Mutating a minibinder against a Nocardiopsis CdiI immunity protein

The starting design was a helical minibinder of 74 residues that lay against its target mainly through its second and fourth helices. The target was a CdiI immunity protein domain-containing protein from Nocardiopsis, possibly represented here by just one domain. Every structure and every effect on binding was computed, not measured.

Target sequence: MEHPTMEELSDIEEAFGIYLHQDWTIDGNTLEEVFHENDGFEGFRIGVKKGARLLIDSELTELELEKLIAGSWGVGYEPEVEGFENWRSALREIVRLCEAYDQEA

Starting binder sequence: SSEEIIERLRKEVEEGVEEFEKESDRFSERERSMLEHLLRKITSPKFRKLSDDTKIRILRYVLSYIRSVKRRNQ

In silico complex, binder last:
Amino acid sequence: MEHPTMEELSDIEEAFGIYLHQDWTIDGNTLEEVFHENDGFEGFRIGVKKGARLLIDSELTELELEKLIAGSWGVGYEPEVEGFENWRSALREIVRLCEAYDQEA
Amino acid sequence: SSEEIIERLRKEVEEGVEEFEKESDRFSERERSMLEHLLRKITSPKFRKLSDDTKIRILRYVLSYIRSVKRRNQ
Repeated sequence: MEHPTMEELSDIEEAFGIYLHQDWTIDGNTLEEVFHENDGFEGFRIGVKKGARLLIDSELTELELEKLIAGSWGVGYEPEVEGFENWRSALREIVRLCEAYDQEA
Repeated sequence: SSEEIIERLRKEVEEGVEEFEKESDRFSERERSMLEHLLRKITSPKFRKLSDDTKIRILRYVLSYIRSVKRRNQ
């Protein structure tokens, strides 16, 4: 599918909205800390990995990704401020974190 | 007002969790643990210090998760 559906993205949207909101640093100082320090993020892990892969492989431009994630979902995390080139770079790191967590379980 | 919206959403979350607890055997241990965690998050001091807009967004997403869990387990 060239453009992921809202239903396919619901789990990642929920996780990002709950943990990467405008004041996300209350949950940690980095993606890794937010991901590992919150047992609750574990519960979203499968859907977050699936949604992240769909977005990475999509035909959405980086501008469209920003409008979706920062705009529609209300995410306050800013990849470029946090050392990533763009959203796809941050999404790839999130996939890596999900895979690492799966191996530790 | 924002305060009224937040209170209503919080009550909806609490009601959803209570319904889940009444039928807890239908849900996985992971789902039960996640709902307990989310309830602790929205009642925490850190949550209370968030802006009203952020609280409302979080609460709406928590409700969406609760509804998704119930739907998957019907």

The binder's helix 2 ran across target Ile18, Tyr19, Gly40 and Phe44, with binder Lys41 forming a salt bridge to target Asp27. Helix 3 and the following loop reached target Asp23 and Ile26, while helix 4 covered target Glu14, Gly17, Ile18 and His21. Each variant was made from, and compared with, the best design so far, called the baseline. Mutations always refer to the binder.

The first mutation was p.Met34Leu in helix 2, where methionine rested against target Gly40 and Phe44. Introducing it gave an improvement in predicted binding, and the variant became the baseline. Leucine kept both partners, although binder Arg30 eased away from target Gly43. Leucine has fewer rotatable bonds than methionine, so it may have covered the same nonpolar patch while giving up less freedom.

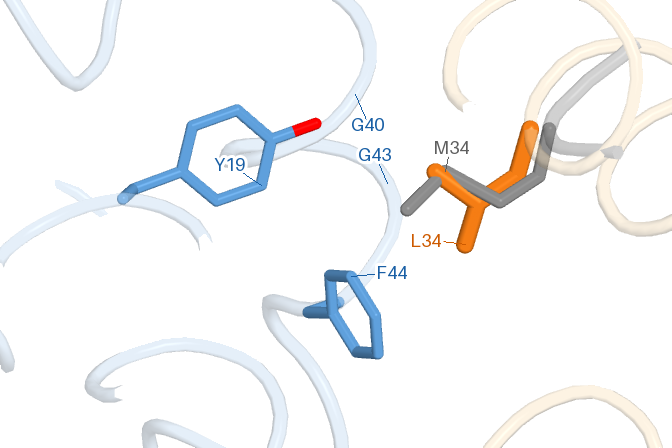
The p.Met34Leu site, with the old side chain in gray, the new one in orange, and target Tyr19, Gly40, Gly43 and Phe44 in blue. Only one of the repeated predictions is pictured each time, with dashes for its possible hydrogen bonds; the discussion ignores those that don't recur across predictions.

In p.Leu38Ala + p.Leu50Glu, the mutations replaced a helix 2 leucine touching target Ile18 and a loop leucine touching target His21, Asp23 and Ile26. The modelled interaction lost much of its strength against the baseline. The binder could not be placed reliably, leaving its new contacts unknown. Alanine probably covered less of Ile18, and glutamate may have been repelled by Asp23, but the effects could not be separated.

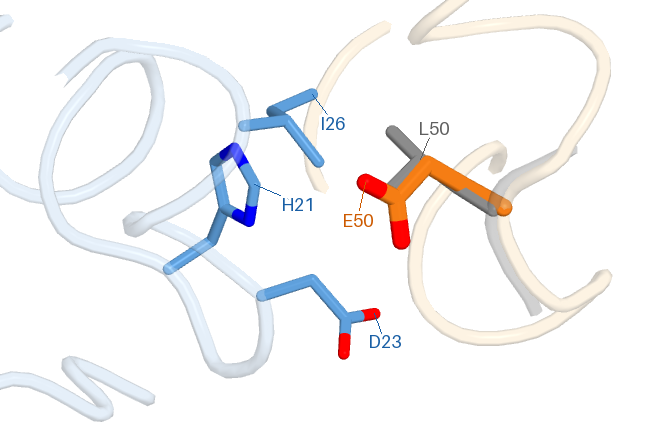
The p.Leu50Glu site, overlaid on the baseline pose, with target His21, Asp23 and Ile26.

In helix 4, p.Tyr65Asn + p.Ser68Glu changed a tyrosine lying against target Phe44 and a serine hydrogen-bonded to target Glu14. Compared with the baseline, the pair was predicted to reduce affinity sharply. No dependable bound arrangement emerged. Losing aromatic packing and putting a negative charge beside Glu14 were both plausible causes.

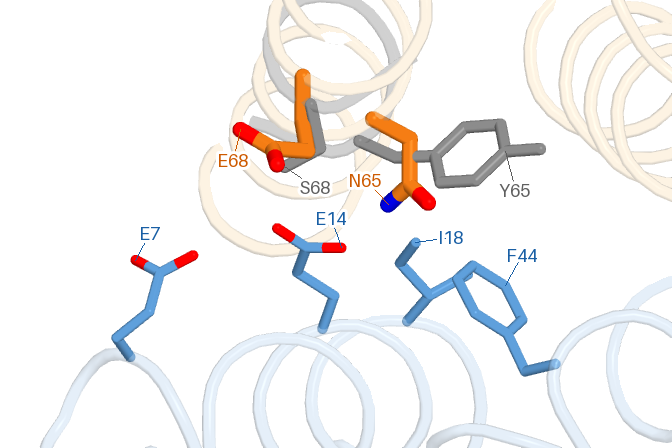
The p.Tyr65Asn + p.Ser68Glu sites, overlaid on the baseline pose, with target Glu7, Glu14, Ile18 and Phe44.

The variant p.Ile58Lys + p.Ser68His altered that same serine, the partner of target Glu14, along with a helix 4 isoleucine that leaned on target His21. With these mutations, the modelled complex seemed far more loosely bound. Its geometry was uncertain. Burying a charged lysine in place of isoleucine is generally costly, and histidine may have been too bulky to reproduce serine's hydrogen bond.

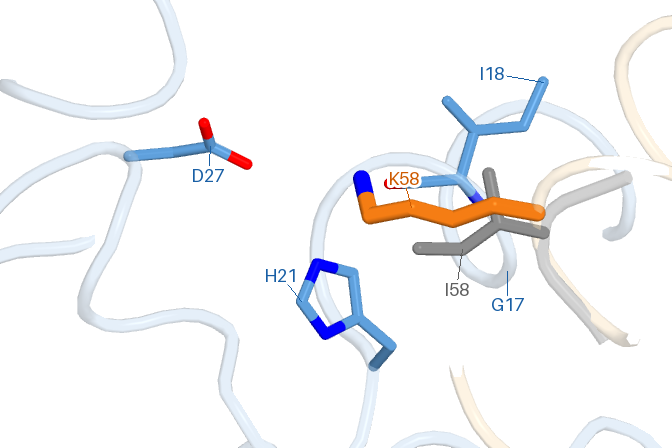
The p.Ile58Lys site, overlaid on the baseline pose, with target Gly17, Ile18, His21 and Asp27.

The mutation p.Arg30Gly removed a helix 2 side chain that only grazed target Gly43, Arg45 and Ile46. With it in place, predicted binding stayed about level, and the baseline was kept. Glycine made no lasting contact, while binder Leu34 picked up target Gly43 and binder Ile58 picked up target Ile18. The arginine apparently contributed little overall.

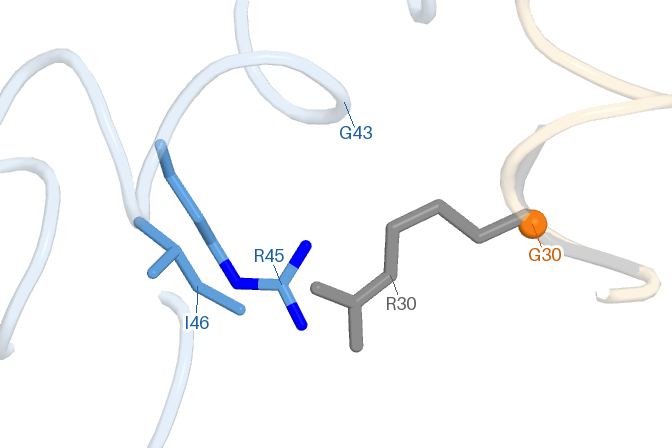
The p.Arg30Gly site with target Gly43, Arg45 and Ile46.

The next change was p.Lys46Phe in helix 3, where lysine donated a hydrogen bond to the backbone of target Ile26. Its computed effect was a much looser hold on the target. Phenylalanine merely brushed Ile26. Its ring cannot donate that hydrogen bond and seemed to offer little packing in return. Losing a positive charge near an acidic surface may also have mattered.

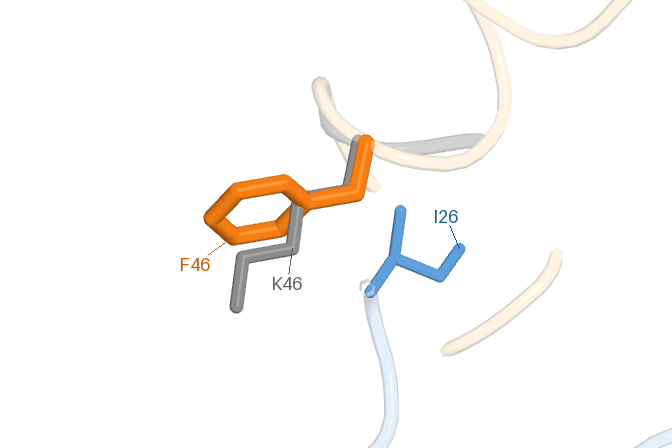
The p.Lys46Phe site with target Ile26.

The pair p.Lys46Leu + p.Ile58Leu replaced the lysine bonded to the backbone of target Ile26 and the isoleucine against target His21. Introducing both brought a steep decline in predicted binding. There was no trustworthy pose to inspect. The result was consistent with a nonpolar residue being a poor substitute for binder Lys46, though the altered branching at position 58 could have contributed.

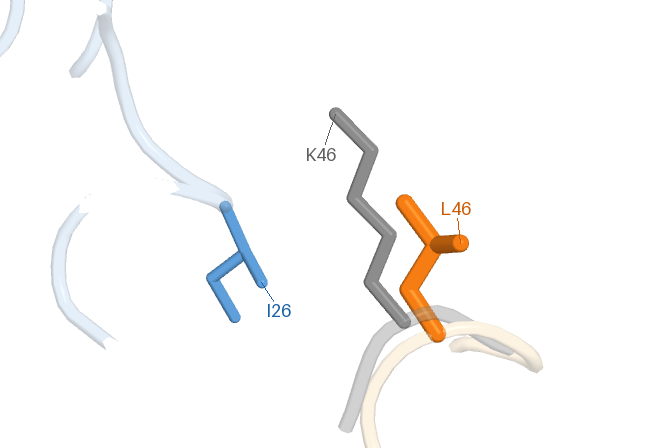
The p.Lys46Leu site, overlaid on the baseline pose, with target Ile26.

In p.Ile58Met + p.Tyr61Trp, the isoleucine beside target His21 changed together with a helix 4 tyrosine. That tyrosine lay across target Glu13, Glu14, Gly17 and Ile18, and hydrogen-bonded to Glu13 and the backbone of target Trp73. The variant's predicted interaction was far weaker than the baseline's. Its contacts could not be assigned with confidence. Tryptophan may have been too large for the site, or flexible methionine a poor replacement for isoleucine.

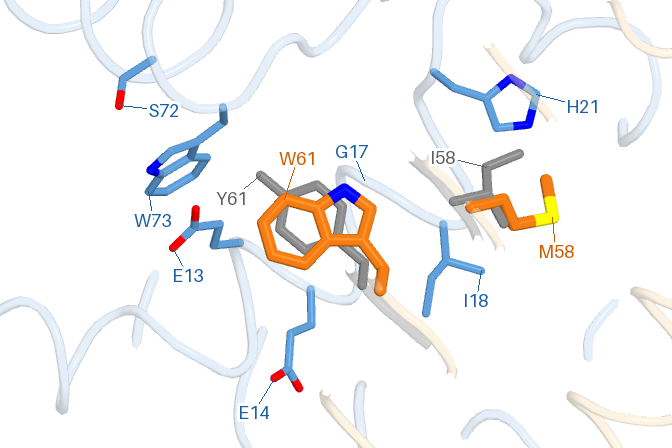
The p.Ile58Met + p.Tyr61Trp sites with target residues including Glu13, Ile18, His21 and Trp73.

The variant p.His37Leu + p.Tyr61Met changed the same tyrosine and a helix 2 histidine that hydrogen-bonded to target Tyr19 and also touched target Asn38 and Gly40. Relative to the baseline, it was predicted to reduce affinity greatly. Leu37 sat against target Asp39 and Gly40, and Met61 retained the tyrosine's packing partners, but the hydrogen bonds at both positions were gone. Binder Val62 also lost target Ile18, among other shifts. A new salt bridge from binder Arg30 to target Asp11 apparently did not compensate, and either mutation could have been responsible.

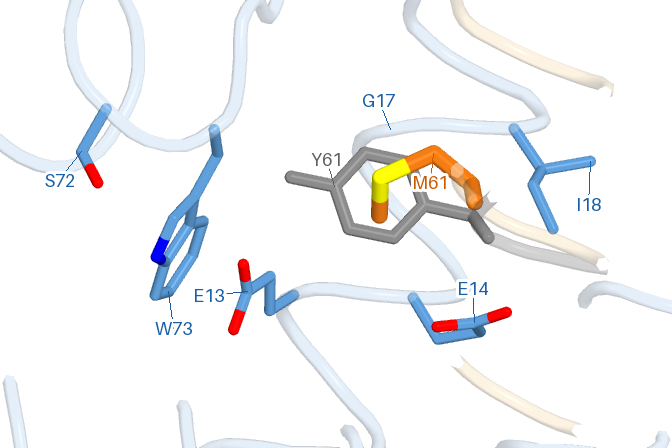
The p.Tyr61Met site with target residues including Glu13, Glu14, Gly17 and Ile18.

The mutation p.Arg30Thr shortened the side chain that skimmed target Gly43, Arg45 and Ile46. With it, the modelled complex seemed about as tightly bound, so the baseline stood. Threonine made only glancing contact with Gly43. Elsewhere, binder Ile58 gained target Ile18 and binder His37 lost target Asn38. Like the glycine variant, this suggested a tolerant position at the rim of the interface.

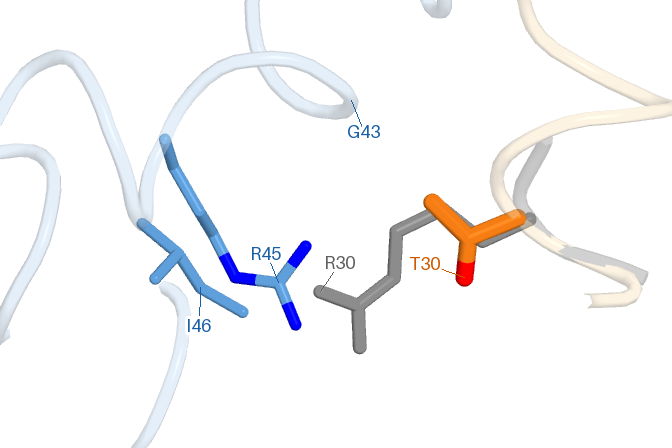
The p.Arg30Thr site with target Gly43, Arg45 and Ile46.

In helix 4, p.Tyr61Asn + p.Val62Trp replaced the tyrosine bridging target Glu13 and Trp73, and the adjacent valine, which touched target Ile18. With both in place, computed binding fell steeply. The binder had no well-defined position on the target. Tryptophan may have crowded Ile18, while asparagine gave up the tyrosine's reach, but this variant alone could not distinguish those explanations.

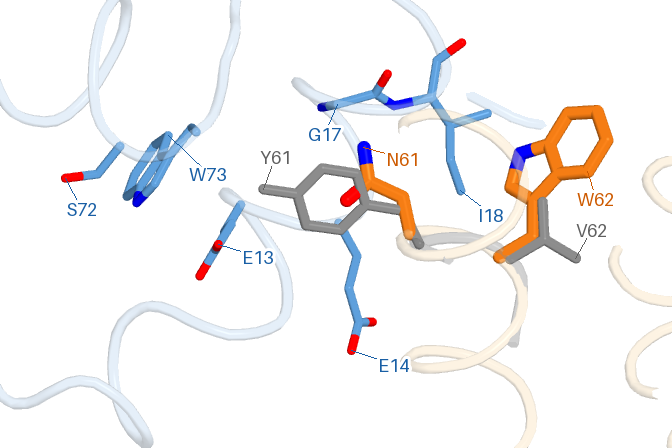
The p.Tyr61Asn + p.Val62Trp sites, overlaid on the baseline pose, with target residues including Glu13, Ile18 and Trp73.

The change p.Arg57Phe + p.Tyr61Asn combined the same tyrosine mutation with replacement of a helix 4 arginine that lightly touched target Ser72, Trp73 and Gly74. The predicted effect was a tighter hold, and this variant became the baseline. Phe57 settled against target Gly17, His21, Trp73 and Gly74. Asn61 touched target Glu14, Gly17 and Ile18 without the tyrosine's hydrogen bonds. Glycines leave backbone exposed for a ring to lie on, which may explain the gain, although neither mutation was tested alone. Tyr61 was evidently replaceable here, which cast suspicion on Trp62 in the preceding variant.

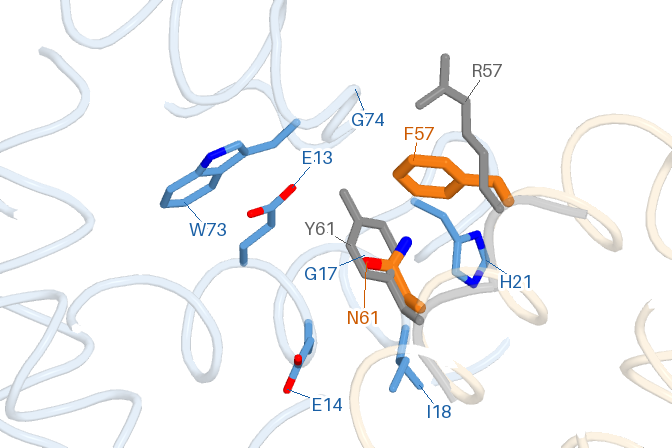
The p.Arg57Phe + p.Tyr61Asn sites with target residues including Glu14, Gly17, His21, Trp73 and Gly74.

Next, p.Leu34Phe + p.Phe57Thr exchanged that newly placed ring and the leucine now touching target Gly40, Gly43 and Phe44. Introducing the pair produced no clear shift in predicted binding, and it was not carried forward. Phe34 lay against target Glu42, Gly43 and Phe44, while Thr57 kept only target Gly17. Binder Lys46 gained a salt bridge to target Asp27 and binder Ser51 a backbone hydrogen bond to target Asp23, but binder Ser68 lost its bond to target Glu14. Gains and losses may have cancelled.

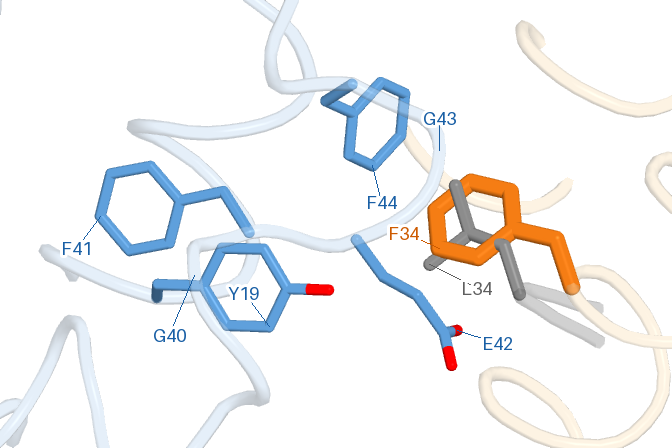
The p.Leu34Phe site with target residues including Gly40, Glu42, Gly43 and Phe44.

The variant p.Thr54Ser + p.Phe57Leu trimmed two helix 4 residues. The threonine touched target His21 and hydrogen-bonded to target Asp23, and the phenylalanine covered target Gly17, His21, Trp73 and Gly74. With these mutations, the modelled complex seemed more tightly bound, and it became the baseline. Ser54 hydrogen-bonded to His21 and to both the side chain and backbone of Asp23, while Leu57 retained Gly17 and His21. In the binder's loop, Leu50 regained His21 and the Ser51 backbone bonded to Asp23. Binder Lys46 now rested on target Ile26 without its hydrogen bond, so that bond was apparently dispensable here. Together, the smaller side chains probably let this end of the helix sit closer.

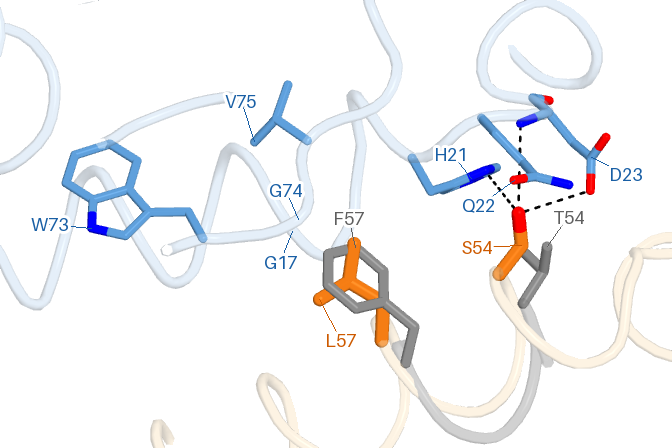
The p.Thr54Ser + p.Phe57Leu sites with target residues including Gly17, His21, Gln22 and Asp23.

In p.Arg48Glu + p.Tyr65Trp, the mutations fell on a helix 3 arginine with no stable target partner and the tyrosine against target Phe44. Compared with the baseline, they were predicted to roughly preserve affinity, and neither was kept. Glu48 likewise found no partner, and Trp65 still met Phe44. Set beside the earlier asparagine variant, this suggested that an aromatic surface was the useful feature at position 65.

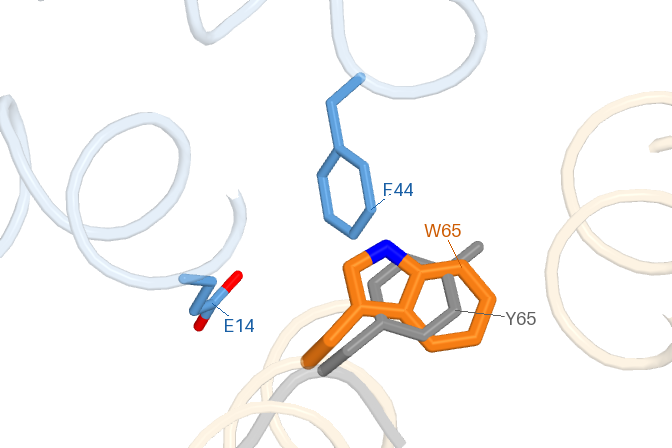
The p.Tyr65Trp site with target Glu14 and Phe44.

The pair p.Arg30Gly + p.Leu57Gln replaced an arginine near the similarly charged target Arg45 and the leucine on target Gly17 and His21. With both in place, computed binding held roughly steady, leaving the baseline unchanged. Gly30 had no persistent contact. Gln57 kept leucine's partners and added hydrogen bonds to the backbone of target Trp73 and Gly74. Those bonds may only have repaid the cost of stripping water from the glutamine amide.

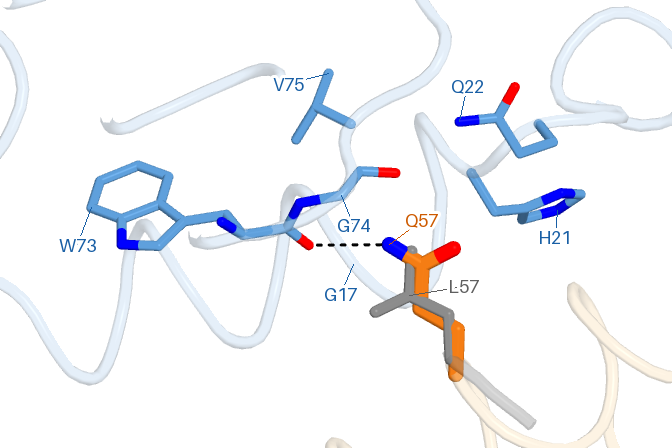
The p.Leu57Gln site with target residues including Gly17, His21, Trp73 and Gly74.

The change p.Leu34Met + p.Leu57Gln again replaced the leucine on target Gly17 and His21, and restored methionine where leucine touched target Gly40, Gly43 and Phe44. Its predicted effect was a looser hold on the target. Gln57 made the same contacts as before, while Met34 kept Gly43 and Phe44 but lost Gly40. Methionine was the likelier cause, since the first variant had also favored leucine there.

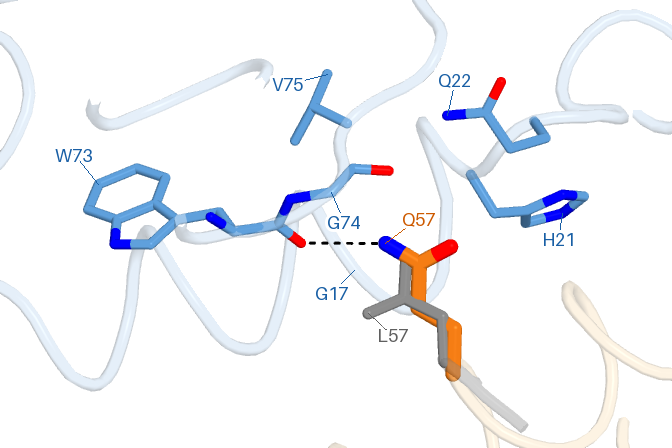
The p.Leu57Gln site with target Gly17, His21, Gln22, Trp73, Gly74 and Val75.

The mutation p.Ser33Lys replaced a helix 2 serine that had no sustained contact with the target. Introducing it gave no appreciable shift in predicted binding, and the baseline was retained. Lysine found no steady partner either. Even against an acidic target, an added positive charge seemed to do little from this position.

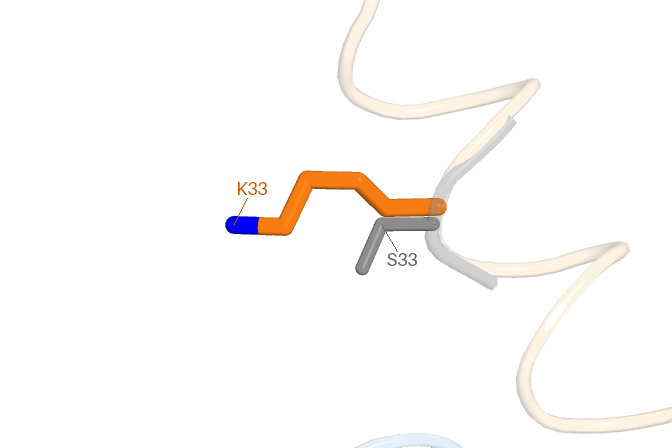
The p.Ser33Lys site, with no target residue near enough to be drawn.

The best design overall carried p.Met34Leu + p.Thr54Ser + p.Arg57Leu + p.Tyr61Asn relative to the start. It was predicted to bind far better than the starting design, and its interface was modelled with confidence.

Final binder sequence: SSEEIIERLRKEVEEGVEEFEKESDRFSERERSLLEHLLRKITSPKFRKLSDDSKILILRNVLSYIRSVKRRNQ

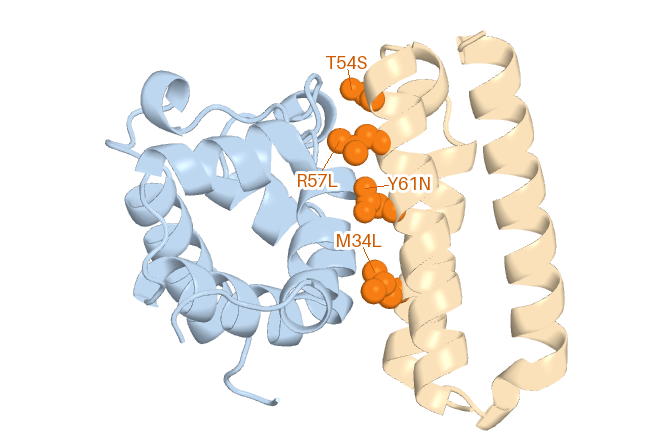
The whole final complex, with the target in pale blue, the binder in pale orange, and side chains that differ from the start as orange spheres.

Taken together, the predictions favored a binder that covered target Ile18 and Phe44 with nonpolar side chains: Leu34, Leu38, Ile58, Val62 and an aromatic residue at 65. Near target Gly17, His21 and Asp23, they favored a small hydrogen-bonding serine at binder position 54 paired with leucine at 57, with asparagine sufficient at 61. Polar pairs surrounded this core. Binder His37 met target Tyr19, binder Lys41 met target Asp27, binder Ser51 met target Gln22 and Asp23, binder Ser64 and Ser68 met target Glu14, and binder Arg72 met target Asp11, though none of these was tested alone. Binder positions 30, 33 and 48 tolerated the changes tried.

The predictions also favored keeping lysine at 46 over a nonpolar residue, and leucine at 34 over methionine. Less certainly, because the evidence came from paired mutations, they argued against charge at 50 or 58, a much smaller residue at 38 or 65, tryptophan at 61 or 62, and replacing the hydrogen-bonding side chains at 37 and 68.